# A helical minibinder against a Thiocapsa depolymerase

The starting design was a helical minibinder of 90 residues, modelled with its fourth helix lying along a largely hydrophobic patch of poly(3-hydroxybutyrate) depolymerase from Thiocapsa.

Target sequence, possibly a single domain of the protein: MADIFIERIHRLGLDRALDQVDALAELLVSELDAECTWNGNRLDFARSGASGCVEVTDSLLTLEVHLGFLFKPFRERIEQSIMEQLETLIPPSPC

Starting binder sequence: SEAEGREIVEMLRGMSKDEVVDLFMSPDAGFPRDEAEILYDDIQNAISEAYMEEVIGLIMLLMFLNKSLARLLRRLWRRWRRRHGLRSSQ

On that helix, Leu58, Leu61, Leu62 and Leu65 met a target surface built around Phe71, Phe74 and Ile78. The binder's Met60 and Phe64 leaned on target Leu32, while its Glu53 and Glu54 lay beside target Arg47 and Ser48. From outside the helix, binder Phe31, Glu35 and Leu39 gathered around the target's Phe74 and Arg77.

All structures and binding effects here, however believable, were computed and not measured. Each mutant was built on the current lead, the best design up to that point, and compared with it.

## Around the rim of the patch

The first mutant, F31Q/Y51L, replaced two aromatic binder residues: Phe31, a loop residue resting on target Phe74 and Arg77, and Tyr51, which touched target Phe69 from helix 4. It was a far poorer predicted binder and could not be placed reliably on the target. Losing ring contacts was a likely cause, though the pair did not show which loss mattered more.

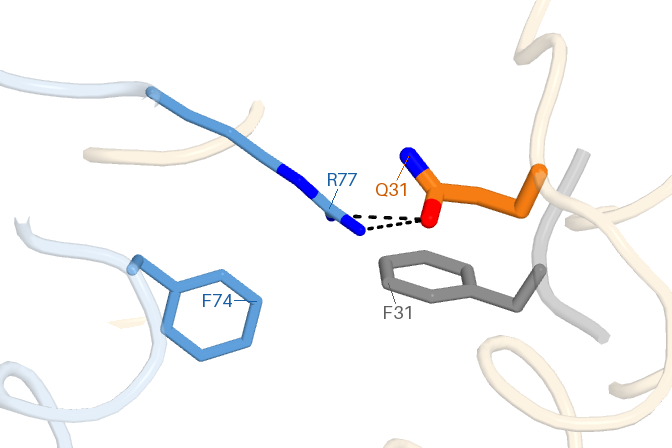
F31Q beside target Phe74 and Arg77, with the old side chain in gray, the new one in orange and target residues in blue. In every panel, a dashed line is a polar contact in that particular model; a bond that most other predictions lack is treated as absent in the text.

F64S put a small polar residue on helix 4, where a ring had lain against target Glu31, Leu32 and Gln85. Predicted binding was essentially unchanged, and the replacement was not kept. Serine only grazed target Glu31 and Leu32, and binder Met60 lost its contact with the latter. Binder Gly57 gained a backbone hydrogen bond to target Arg47, which may have offset those losses.

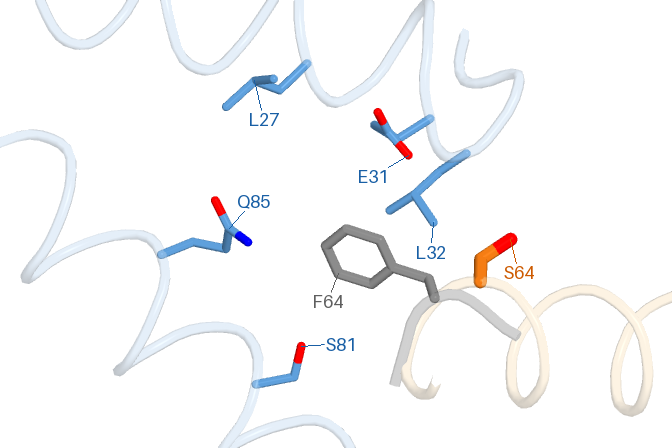
F64S with target Leu27, Glu31, Leu32, Ser81 and Gln85.

## Helix 4 and the neighboring loop

L58R changed a leucine that sat among target Leu70, Phe71 and Phe74. It was predicted to diminish binding sharply, and no trustworthy bound arrangement emerged. Arginine probably had to shed water to enter this oily cluster, with no acidic partner there to compensate.

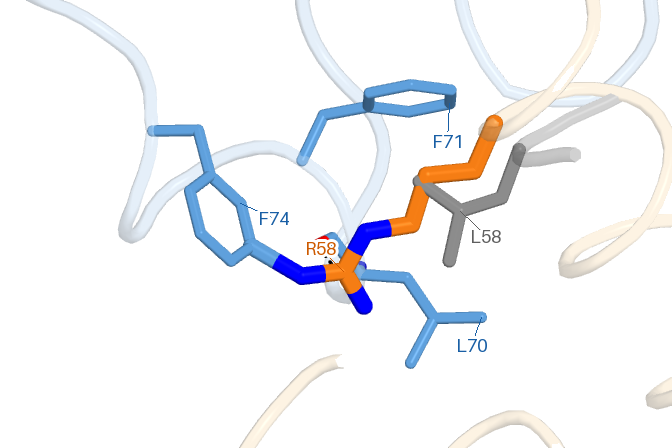
L58R among target Leu70, Phe71 and Phe74.

F31L/E53Y altered both the loop ring on target Phe74 and Arg77 and binder Glu53, which made a backbone hydrogen bond to target Arg47. The pair was expected to hurt, and it left the binder's position uncertain. A backbone bond does not require a particular side chain, so suspicion fell on the missing ring, but the bulky tyrosine could also have contributed.

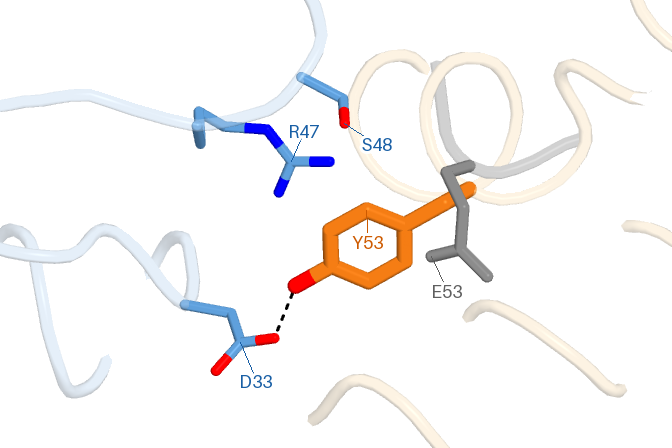
E53Y near target Asp33, Arg47 and Ser48.

L61P/L65Y replaced leucines one helical turn apart. Binder Leu61 had touched target Leu32, Phe71 and Ile78, and binder Leu65 had touched target Arg77 and Ile78. This was a much poorer predicted binder, without a dependable model of the complex. Proline lacks the backbone NH that a helix needs and may have bent helix 4, while tyrosine may have crowded the interface.

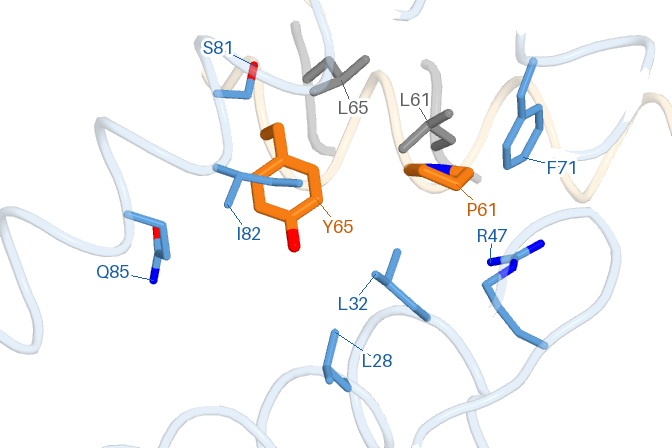
L61P/L65Y with target residues including Leu32, Phe71, Ser81 and Gln85.

E54V swapped the glutamate lying against Ser48, in a target loop, for valine. It was predicted to diminish binding, and the binder found no convincing placement. Short, branched valine plausibly lacked the reach and hydrogen-bonding ability suited to this edge, and it is also less favorable in a helix.

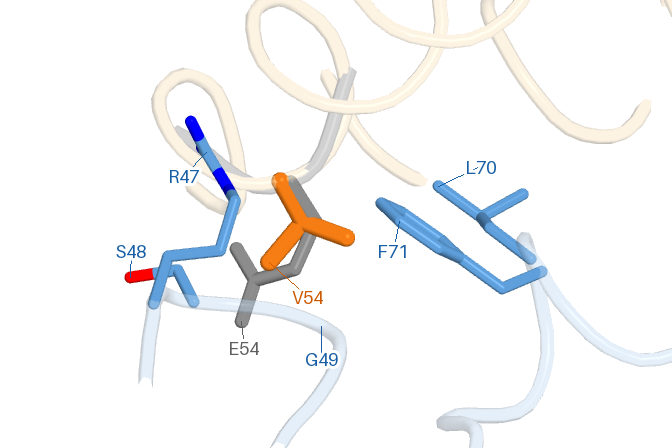
E54V beside target Arg47, Ser48, Gly49, Leu70 and Phe71.

## Around the target's Phe74 and Arg77

L62K put lysine in place of a helix 4 leucine that rested on target Phe74. The replacement was expected to hurt, and the modelled complex became unreliable. The likely difficulty was a charged group in a spot that preferred nonpolar contact.

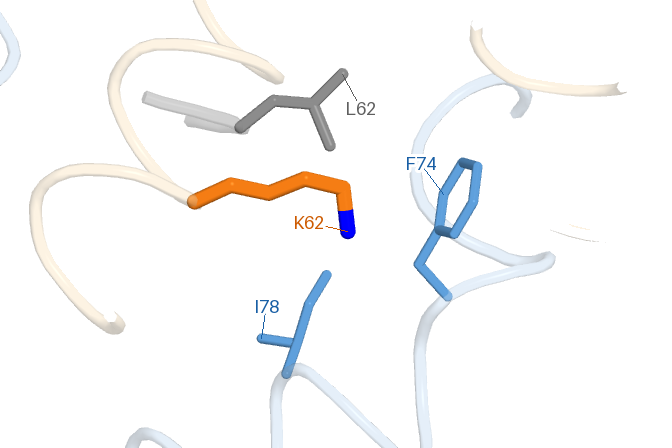
L62K next to target Phe74 and Ile78.

E35R reversed the charge of a helix 3 glutamate that formed a salt bridge with target Arg77. Predicted binding stayed about level, and the current lead stood. The new arginine made no lasting contact with the target, and binder Leu61 slipped off target Leu32. The salt bridge apparently added little, as is common for ion pairs exposed to water.

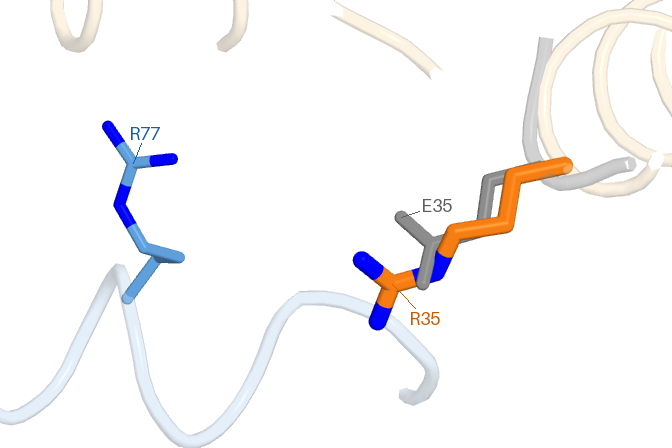
E35R and target Arg77.

F31I changed only the loop phenylalanine that lay on target Phe74 and Arg77. The mutant was a poorer predicted binder with no well-defined bound position. Here the effect belonged to position 31 alone, and it agreed with the earlier pairs containing glutamine or leucine. Hydrophobicity seemed insufficient, perhaps because a flat ring fits against both another ring and arginine's planar charged group.

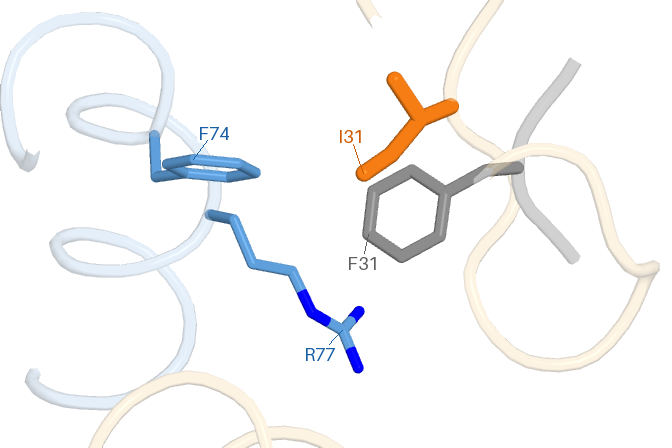
F31I beside target Phe74 and Arg77.

L61V/L62M exchanged two binder leucines for other hydrophobic residues. The first had contacted target Leu32, Phe71 and Ile78, and the second target Phe74. Together they were predicted to diminish binding. Valine no longer reached target Ile78, methionine had no consistent partner, and binder Leu58 lost target Phe74. New contacts formed at the margins, including a backbone hydrogen bond from binder Gly30 to target Arg77, but seemingly could not make up for a looser center.

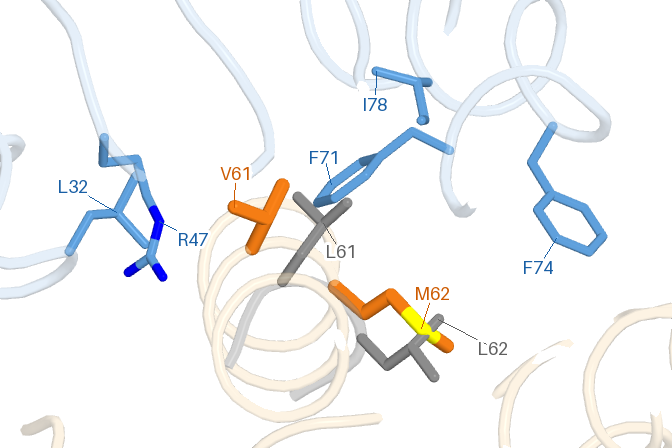
L61V/L62M with target Leu32, Arg47, Phe71, Phe74 and Ile78.

L62F placed an aromatic side chain where leucine had met target Phe74. It was predicted to boost binding greatly and became the current lead, displacing the starting design. The new ring kept the contact with Phe74. Elsewhere, binder Glu54 reached target Leu70, binder Phe64 reached target Leu28, and binder Leu65 made a backbone hydrogen bond to target Gln85, although binder Leu61 lost target Leu32. A broad, rigid ring probably filled this space better than leucine or the flexible lysine and methionine, helping to seat the whole helix.

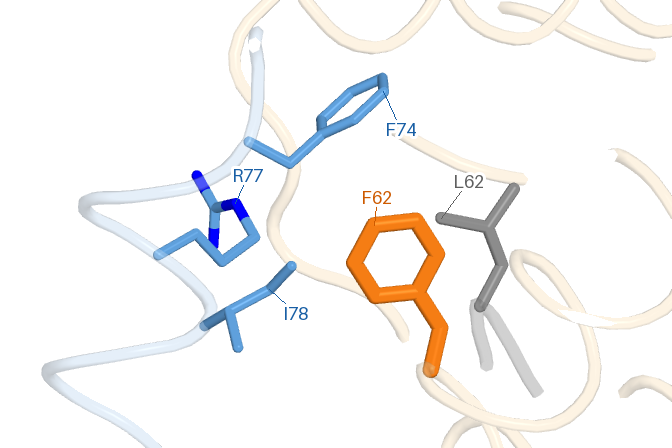
L62F with target Phe74, Arg77 and Ile78.

L39R, made with Phe62 in place, changed a helix 3 leucine that also touched target Phe74. It was expected to hurt badly, and no credible complex resulted. As at positions 58 and 62, a positive charge seemed ill suited to the nonpolar shell around that target ring.

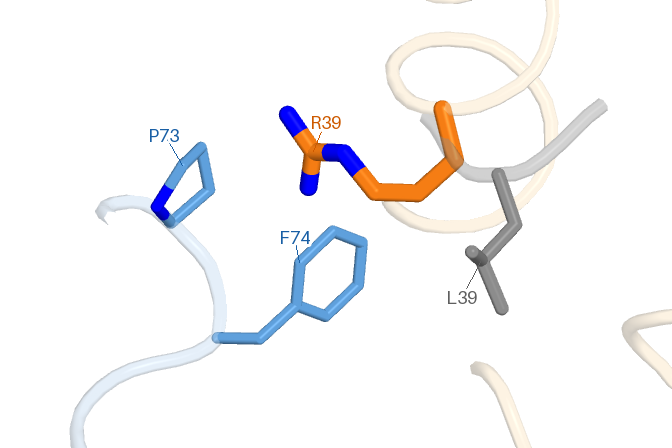
L39R near target Pro73 and Phe74.

P32S/I59L replaced a binder loop proline that just brushed target Arg77 and a helix 4 isoleucine with no regular target partner. The pair was predicted to be roughly neutral and was not carried forward. Serine and leucine stayed just as peripheral, which probably explained the indifference. Binder Phe31 lost target Phe74, while binder Phe62 picked up target Arg77, possibly an even trade.

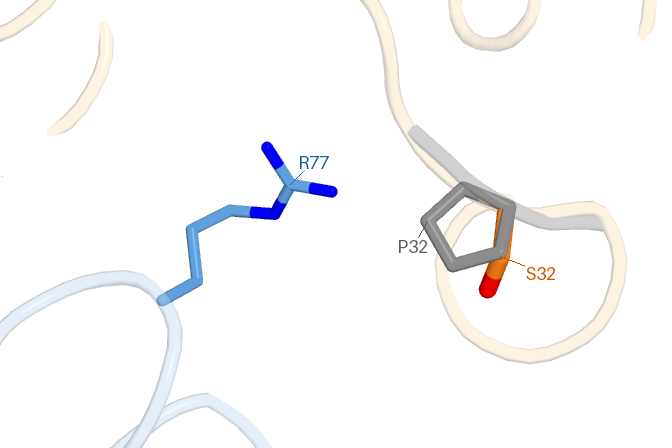
P32S and target Arg77.

## The flank by the target's Leu32 and Arg47

M60F introduced a ring where a helix 4 methionine had leaned on target Leu32. The result was a poorer predicted binder. Phenylalanine merely skimmed target Glu31, Leu32 and Asp33, though binder Glu54 gained a hydrogen bond to target Ser48. Flexible methionine could presumably follow this partly acidic edge more closely than a stiff ring could.

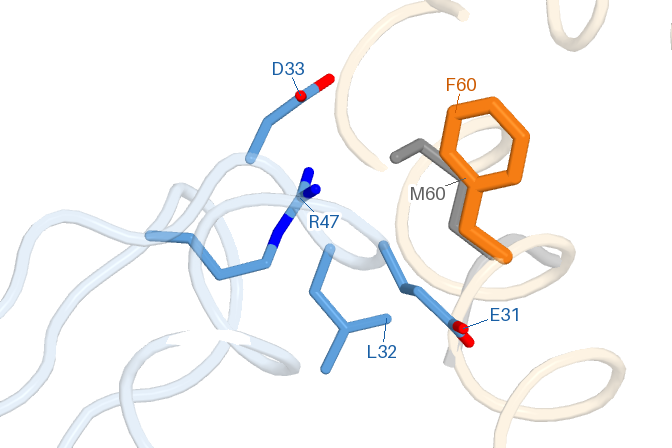
M60F beside target Glu31, Leu32, Asp33 and Arg47.

E2S/Y51E changed two separate binder sites. In the current lead, Glu2 on helix 1 sat close to the likewise negative target Asp33, and binder Tyr51 rested on target Leu70. The pair was expected to help, and both replacements joined L62F in the current lead. Binder Ser2 formed a hydrogen bond with target Asp33, while binder Glu51 kept only a faint contact with target Leu70. Binder Glu54 now lay against target Gly49 and hydrogen-bonded to the backbone of target Phe69 and Leu70. Relief of charge repulsion and better seating of Glu54 were both plausible reasons, but neither replacement was tested alone.

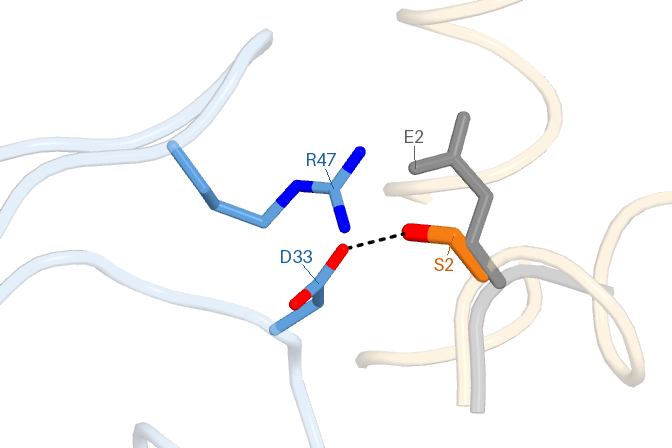
E2S with target Asp33 and Arg47.

F64I replaced a binder ring that by now spanned target Leu27, Leu28, Glu31 and Leu32. It was predicted to diminish binding. Isoleucine held on to only the latter two, and binder Met60 lost target Leu32. Serine had been tolerated here in the starting design, where the ring did not yet pack against target Leu27 and Leu28, so the position may have grown more important as the interface shifted.

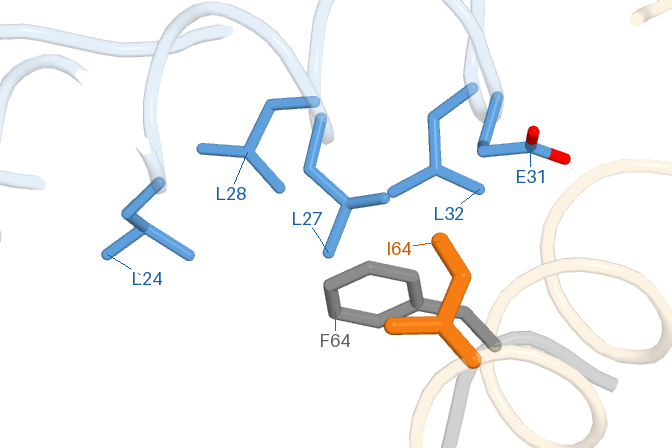
F64I with target Leu24, Leu27, Leu28, Glu31 and Leu32.

G57W put tryptophan at a helix 4 glycine that lay in light contact with target Arg47 and Phe71. This mutant was a poorer predicted binder. Tryptophan pressed against target Leu32, Arg47, Ala50 and Phe71 and hydrogen-bonded to the backbone of Leu32. However, binder Glu53 traded its backbone hydrogen bond to target Arg47 for a salt bridge, and binder Glu54 lost its bonds to the backbone of target Phe69 and Leu70. The added bulk probably displaced polar contacts worth more than the new packing.

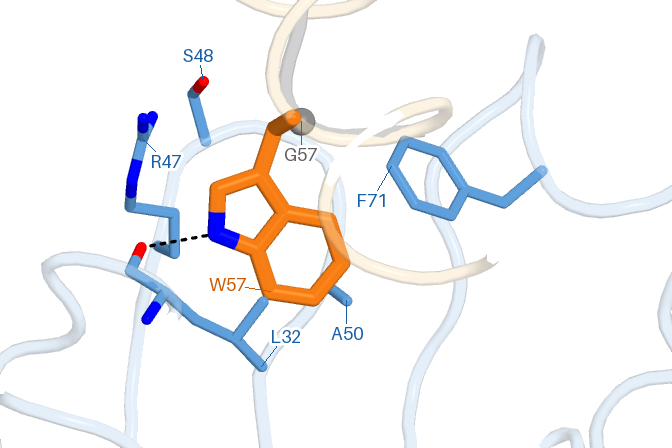
G57W among target Leu32, Arg47, Ser48, Ala50 and Phe71.

## The interface as a whole

The best design overall carried E2S/Y51E/L62F and was a far better predicted binder than the starting design.

Its sequence: SSAEGREIVEMLRGMSKDEVVDLFMSPDAGFPRDEAEILYDDIQNAISEAEMEEVIGLIMLFMFLNKSLARLLRRLWRRWRRRHGLRSSQ

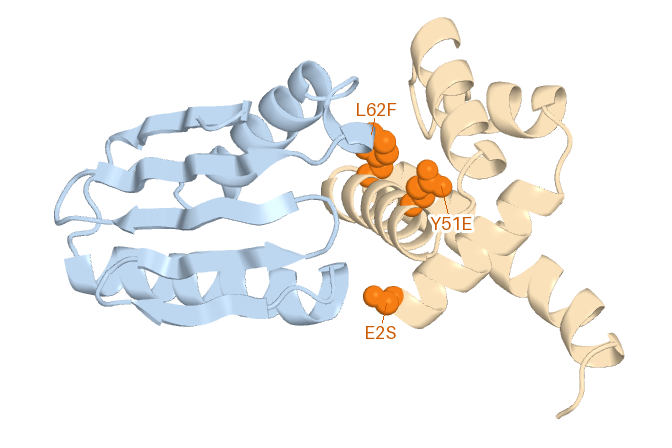
The final complex, with the target in pale blue, the binder in pale orange and the side chains changed by E2S/Y51E/L62F as orange spheres.

The predictions favored a hydrophobic enclosure for target Phe74, with aromatic rings at binder positions 31 and 62 and leucines at 39 and 58. In the confidently modelled final complex, binder Ile38 joined that group, and binder Leu61 and Leu65 extended the nonpolar surface over target Ile78. Beside target Leu32, the preferred binder residues were a flexible methionine at 60 and, in the final setting, phenylalanine at 64.

At the edges, the predictions favored well-placed hydrogen bonds: binder Glu54 to the backbone of target Phe69 and Leu70, the backbone of binder Glu53 to target Arg47, and binder Ser2, introduced together with Glu51, to target Asp33. The salt bridge from binder Glu35 appeared dispensable. The predictions argued against positive charges at binder positions 39, 58 and 62, valine at 54, and a bulky residue at 57. Proline and valine at 61 also looked best avoided, though each was tried only as part of a pair.